Engineer: The target is an HTH hxlR-type domain-containing protein from Levilactobacillus, with this sequence: MEPTIRGLEATRAIVTQPLQWQVLLLLAEAPQSPGMLSRQIPIWQHWRCWLGLLQLQRHQLVMFHMKQWCWSLTAAGETLRPILNAIQTCNATQKGGNSNDT

The starting design is a 91-residue minibinder: SDEEVIENYIGVAELLAEQVINFLKSKIKNEGLSEKDVAELTEELVLNPMLEHAGRLAKKLGLSPEVVEELAEIARETAKYVRDTAYKAIN

Modelled complex:
Amino acid sequence: MEPTIRGLEATRAIVTQPLQWQVLLLLAEAPQSPGMLSRQIPIWQHWRCWLGLLQLQRHQLVMFHMKQWCWSLTAAGETLRPILNAIQTCNATQKGGNSNDT
Amino acid sequence: SDEEVIENYIGVAELLAEQVINFLKSKIKNEGLSEKDVAELTEELVLNPMLEHAGRLAKKLGLSPEVVEELAEIARETAKYVRDTAYKAIN
Repeated sequence: MEPTIRGLEATRAIVTQPLQWQVLLLLAEAPQSPGMLSRQIPIWQHWRCWLGLLQLQRHQLVMFHMKQWCWSLTAAGETLRPILNAIQTCNATQKGGNSNDT
Repeated sequence: SDEEVIENYIGVAELLAEQVINFLKSKIKNEGLSEKDVAELTEELVLNPMLEHAGRLAKKLGLSPEVVEELAEIARETAKYVRDTAYKAIN
């Protein structure tokens, strides 16, 4: 049984976590190396980021490309762009209280 | 399968609803919103994104019209839930 057939359940569990959405948003902009992702995620969340990438990969939303040494969205991940944009709007206006724009 | 697509769409809907409800409650508390404002934001942040997502899924996966309508119904129900929940925060 491939992880793909059970991706629906794991996808919901993963996408309910703010860090997982942040990772998906970053990969939606461009394929990114592990180092690039690390610089864009707060240091105290790096361990969760690593675990999240593995979970997203097991569920076919992202994939790692050994030749290019980067992560990218899969076709399934690409269909989430409208949702990712809406969540970004919510976060950019207030929710994070955060950083680069906050 | 179609059932897997629908279940995934519901999961996405639940996550989006949570994010938008939290956003709306915060905006109501800090800035004040009318019911009209809530309805408009819910359409923009929930209904329209979910319908666009459904359209992209339909195109990439070749979904039947029956499945697409089921996704659209989920989108409308989700938007209604978010709007009504935020209405309670106003009142």

How does it sit?

Analyst: Every structure and binding outcome here comes from prediction, not measurement. Two binder helices form a largely hydrophobic interface. On helix 1, V12, L16, Q19 and F23 follow the target helix from L80 to T93, while binder L15 reaches target W21. On helix 2, L45, P49, E52, H53, R56, L57 and K60 cover the target from T79 to T89. Each mutant is compared with the best design so far, the template.

Engineer: Binder K27 grazes target T93, and binder P49 rests against target P82, I83 and A86. How does K27→S with P49→I stack up against the template?

Analyst: Far behind on predicted binding, with no reliable pose. Losing the close-fitting proline is the likelier cause, though the pair doesn't isolate it.

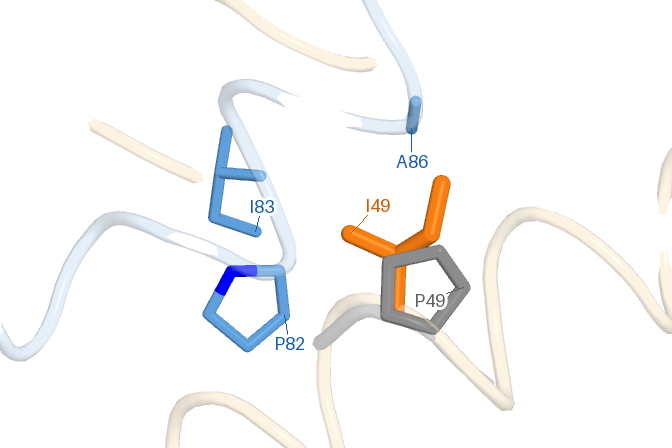
P49→I laid onto the template's pose, with the old side chain gray, the new one orange, and target P82, I83 and A86 blue. Each close-up shows one of several predicted models, with close polar atoms joined by dashes; some don't hold up in repeat predictions, and the text doesn't count them.

Engineer: Binder F23 lies against target C90 and T93. Is binding lost with F23→I?

Analyst: Yes, predicted binding declines, and the pose is uncertain. Isoleucine may not cover this patch as a broad aromatic ring does.

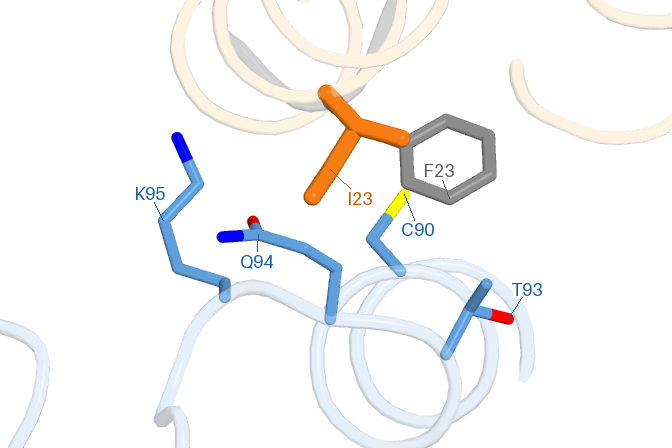
F23→I laid onto the template's pose, with target C90, T93, Q94 and K95.

Engineer: Does P49→V alone, at the contact with target P82, I83 and A86, weaken the interaction?

Analyst: Yes, the modelled interaction weakens greatly, and no dependable pose emerges. Valine is also small and nonpolar, so proline's ring shape or its effect on the helix probably matters.

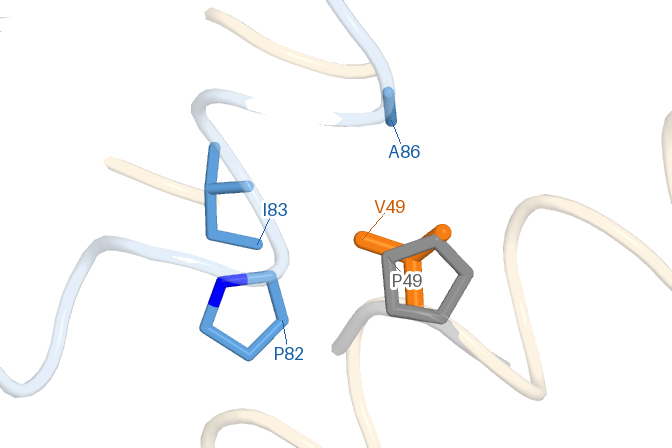
P49→V laid onto the template's pose, with target P82, I83 and A86.

Engineer: Binder F23 covers target C90 and T93, and binder E52 touches target P82. Where does F23→L with E52→K stand?

Analyst: Behind the template in predicted binding, with its placement unresolved. The missing ring, the charge reversal or both could be responsible.

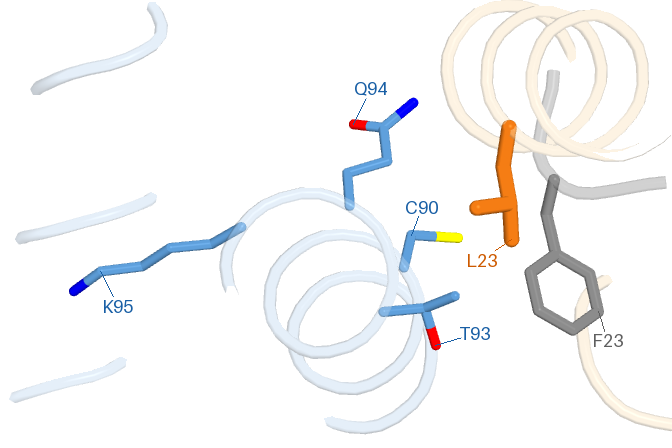
F23→L with target C90, T93, Q94 and K95.

Engineer: Binder E7 brushes target L8 and R12, and binder K60 leans on target T79. Is binding lost with E7→A and K60→F?

Analyst: No, predicted binding improves, and this becomes the template. F60 contacts target A75, A76 and T79, while binder A7 only skims target R12. The pose shifts: binder R56 gains a hydrogen bond to the backbone of target E78, and binder L15 leaves target T16. Wider nonpolar coverage may help, but neither mutation can take the credit alone.

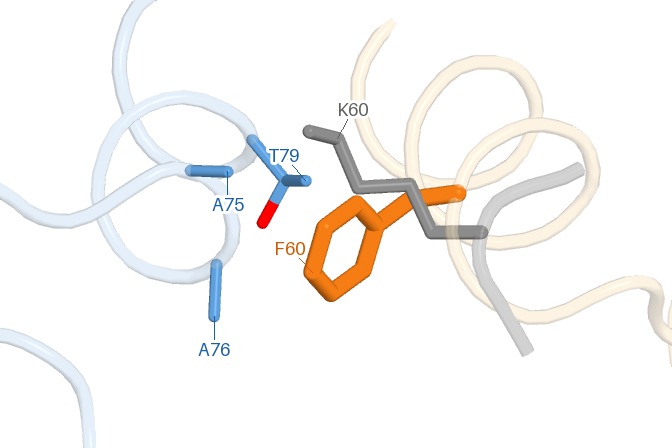
K60→F with target A75, A76 and T79.

Engineer: Binder E4, early in helix 1, has no lasting target contact. Does E4→L weaken the interaction?

Analyst: No, the computed interaction is essentially unaffected. Leucine finds no stable partner either, and the template keeps E4.

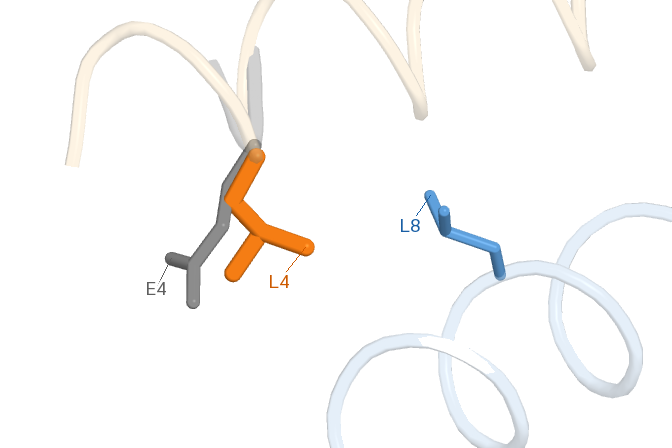
E4→L with target L8.

Engineer: Binder E31 just reaches target N98. How does E31→H compare?

Analyst: Roughly level in the predictions, so E31 stays. Histidine makes no persistent contact, suggesting that this end of helix 1 contributes little.

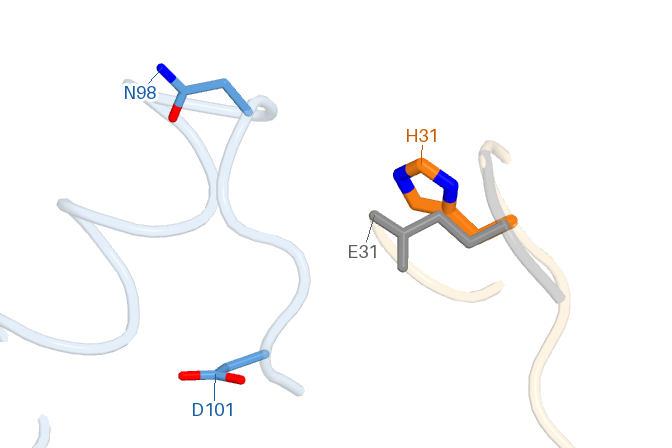
E31→H with target N98 and D101.

Engineer: Binder P49 now sits on target P82 and A86. Binder H53 contacts target T79, L80 and I83 and hydrogen-bonds to the T79 backbone. Is binding lost with P49→Y and H53→D?

Analyst: Yes, predicted binding falls sharply, leaving no trustworthy pose. Tyrosine may crowd the proline's site, and aspartate may bury a charge against nonpolar side chains.

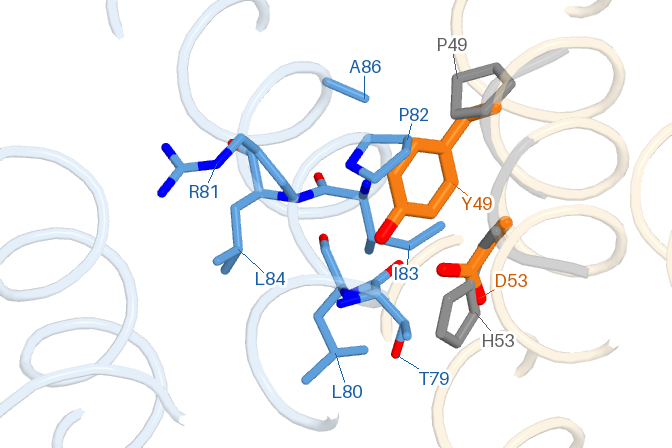
P49→Y and H53→D laid onto the template's pose, with target T79, L80, P82, I83 and A86.

Engineer: Does E31→D with H53→E weaken the interaction? That alters the faint contact with target N98 and the histidine's hold on target T79, L80 and I83.

Analyst: Yes, it is predicted to be much weaker, with no clear pose. Since position 31 tolerates histidine, I suspect H53→E. Charged glutamate cannot donate a hydrogen bond to a backbone carbonyl, as histidine can.

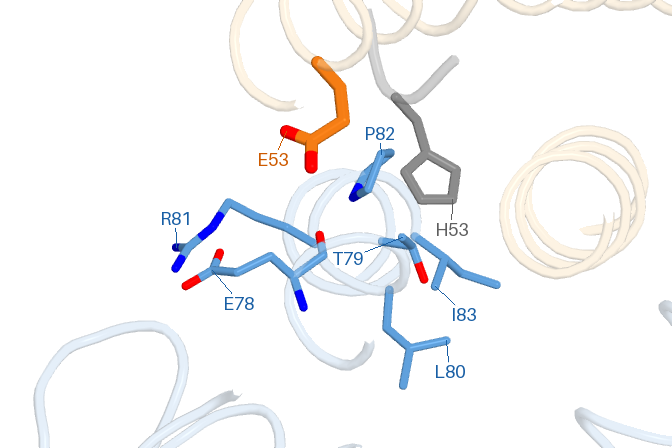
H53→E with target T79, L80, P82 and I83.

Engineer: Binder F60 covers target A75, A76 and T79. How does F60→L stack up?

Analyst: About even on modelled binding. Leucine touches the same residues, so a ring seems unnecessary here. The template keeps F60.

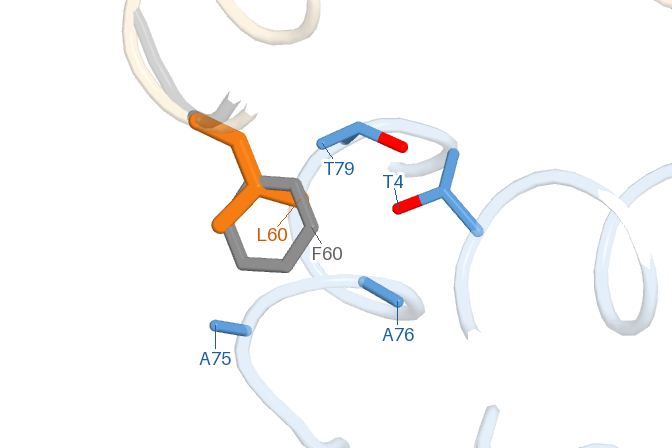
F60→L with target A75, A76 and T79, the old binder laid onto the new pose.

Engineer: Binder L15 rests on target W21, and binder K27 grazes target T93. Is binding lost with L15→P and K27→R?

Analyst: No, it's predicted to be preserved, though neither mutation is kept. The pose shifts, and both new residues retain those contacts. Proline usually strains a helix, and the contacts don't explain why it is tolerated.

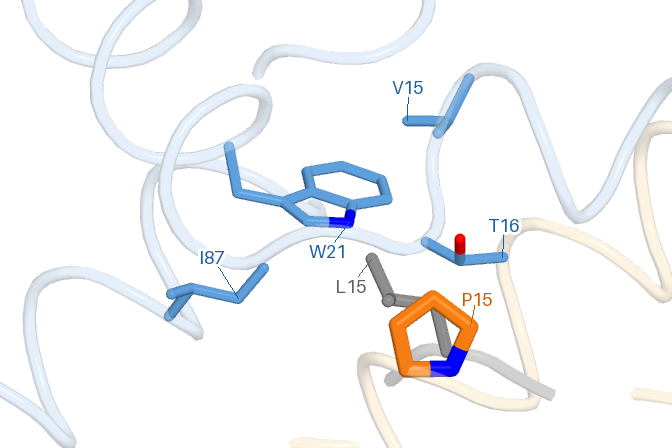
L15→P with target V15, T16, W21 and I87.

Engineer: Binder A7 skims target R12, and binder E52 lies against target P82. Does A7→M with E52→F weaken the interaction?

Analyst: Yes, the computed interaction weakens severely, and the binder can't be placed reliably. Added bulk at either site might disturb the fit.

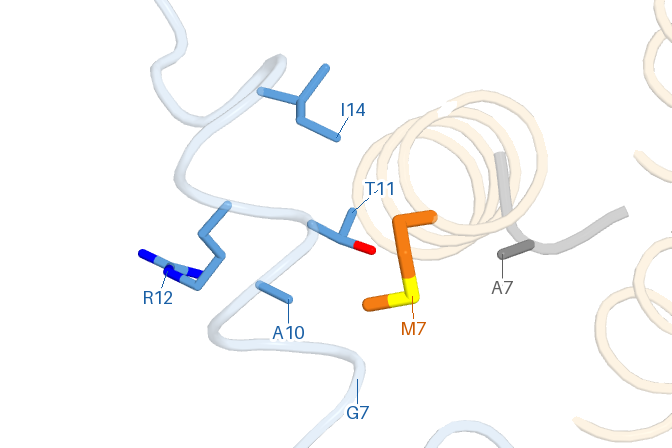
A7→M with target A10, T11, R12 and I14.

Engineer: Binder F23 now spans target C90, T93 and Q94, while binder H53 holds target T79, L80 and I83. How does F23→T with H53→V compare?

Analyst: Far behind the template in predicted binding, without a convincing pose. Two rings give way to short, branched side chains, which probably costs packing as well as the histidine's hydrogen bond.

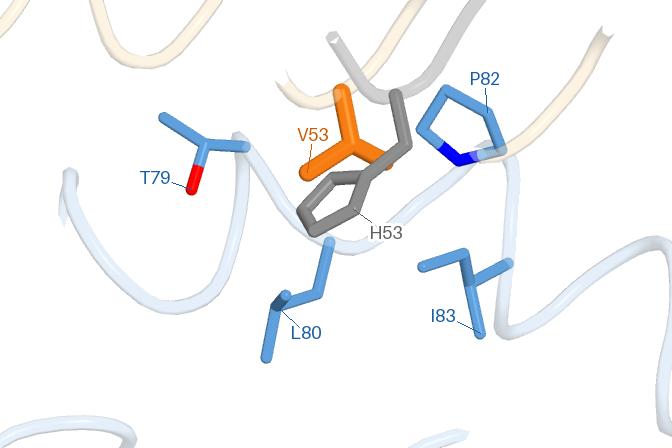
H53→V with target T79, L80, P82 and I83.

Engineer: Binder L15 contacts target W21. Is binding lost with L15→Y?

Analyst: No, there is a large predicted gain, and this becomes the template. Tyrosine reaches both target W21 and I87. As the pose shifts, binder V12 picks up target W21, binder Q19 regains target I87, and binder R56 is no longer near the like charge of target R81. The larger ring plausibly bridges the two hydrophobic residues and seats the whole binder better.

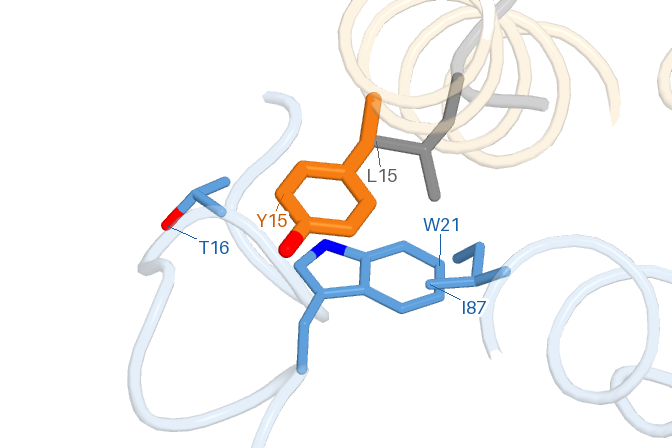
L15→Y with target T16, W21 and I87.

Engineer: Binder A7 still only brushes target R12. Does A7→F weaken the interaction?

Analyst: No, the modelled interaction hardly changes, and A7 stays. Phenylalanine forms no lasting contact. That tolerance of bulk points toward E52→F as the problem in the earlier pair, although the template differs.

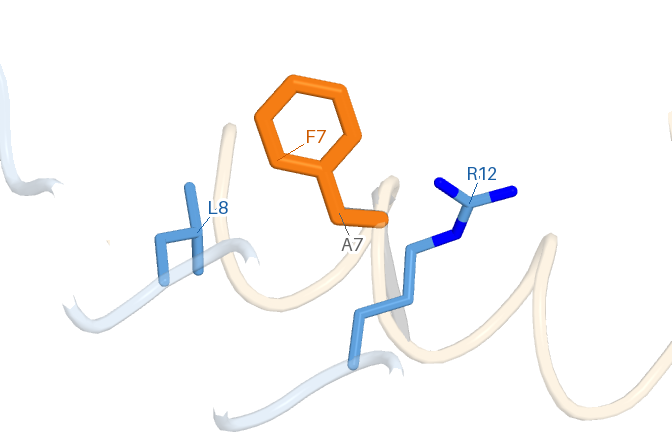
A7→F with target L8 and R12, the old binder laid onto the new pose.

Engineer: Binder V12 nestles among target W21, L80 and I83. Where does V12→T stand?

Analyst: Roughly level on predicted binding, so V12 stays. Threonine loses target L80 but keeps the others, probably because its shape resembles valine's.

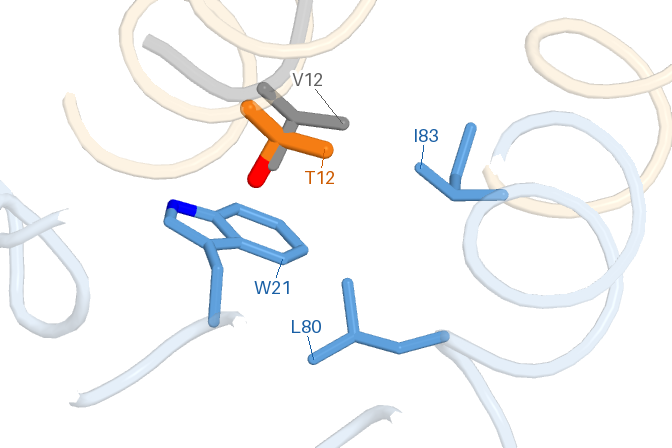
V12→T with target W21, L80 and I83.

Engineer: Binder E14 has no consistent target contact. Is binding lost with E14→Y?

Analyst: No, it's expected to hold. Tyrosine doesn't engage the target either, so its benefit next door seems to depend on where the ring points. E14 stays.

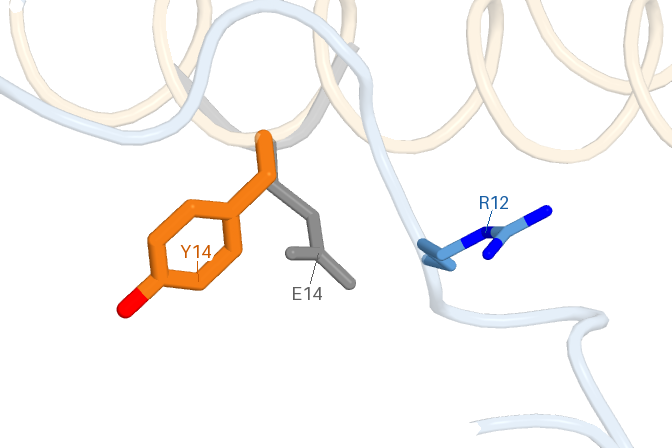
E14→Y with target R12.

Engineer: Does F60→E, at the contact with target A75, A76 and T79, weaken the interaction?

Analyst: No, the predicted interaction is essentially unaffected, and F60 stays. Glutamate keeps target A75 and T79 but not A76, and binder R56 loses its hydrogen bond to target E78. That casts doubt on nonpolar coverage as the reason for the earlier gain.

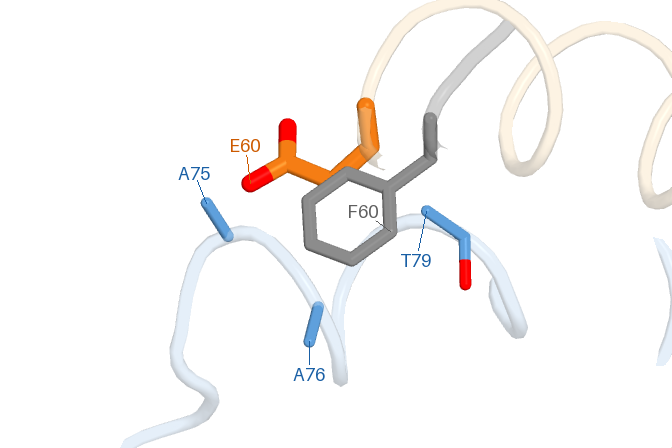
F60→E with target A75, A76 and T79.

Engineer: Binder N22 lightly touches target Q94, and binder F23 covers target C90, T93 and Q94. How does N22→S with F23→W stack up?

Analyst: About level in computed binding, so neither is kept. Serine has no stable contact, while tryptophan retains target C90 and T93. This fits a preference for an aromatic ring at position 23.

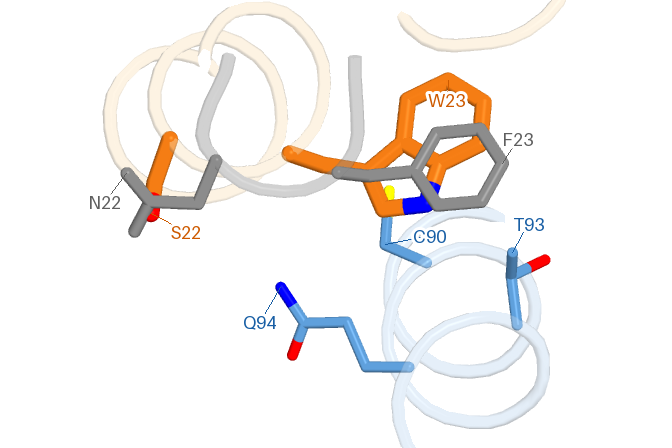
F23→W and N22→S with target C90, T93 and Q94.

Engineer: Which design is best overall?

Analyst: The one carrying E7→A, L15→Y and K60→F, predicted to bind far better than the start: SDEEVIANYIGVAEYLAEQVINFLKSKIKNEGLSEKDVAELTEELVLNPMLEHAGRLAKFLGLSPEVVEELAEIARETAKYVRDTAYKAIN

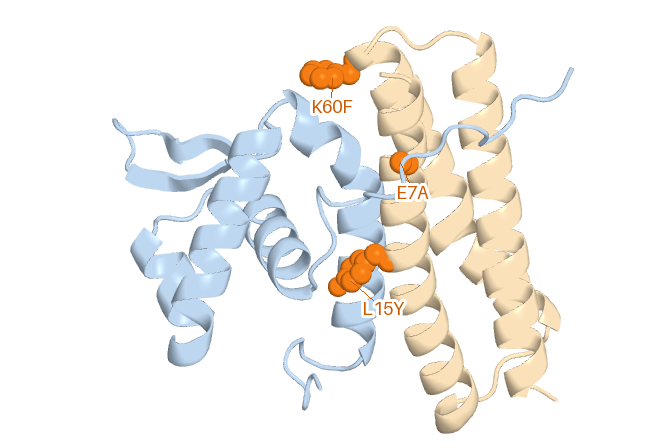
The final complex, with the target pale blue, the binder pale orange, and E7→A, L15→Y and K60→F as orange spheres.

Engineer: What does this target want from a binder?

Analyst: The predictions favor two helices covering the target's nonpolar face around L80, I83 and I87. On binder helix 1, they favor tyrosine at 15, bridging target W21 and I87, and an aromatic ring at 23, over target C90 and T93. A small branched residue suits binder position 12. On helix 2, they favor proline at 49, against target P82, I83 and A86, and histidine at 53, bonded to the backbone of target T79, though H53 is only varied alongside other mutations.

Binder positions 4, 7, 14, 31 and 60 look permissive. The predictions argue against replacing P49, putting acidic or short branched residues at 53, or giving up the ring at 23. On weaker evidence, they also favor keeping binder E52 against target P82.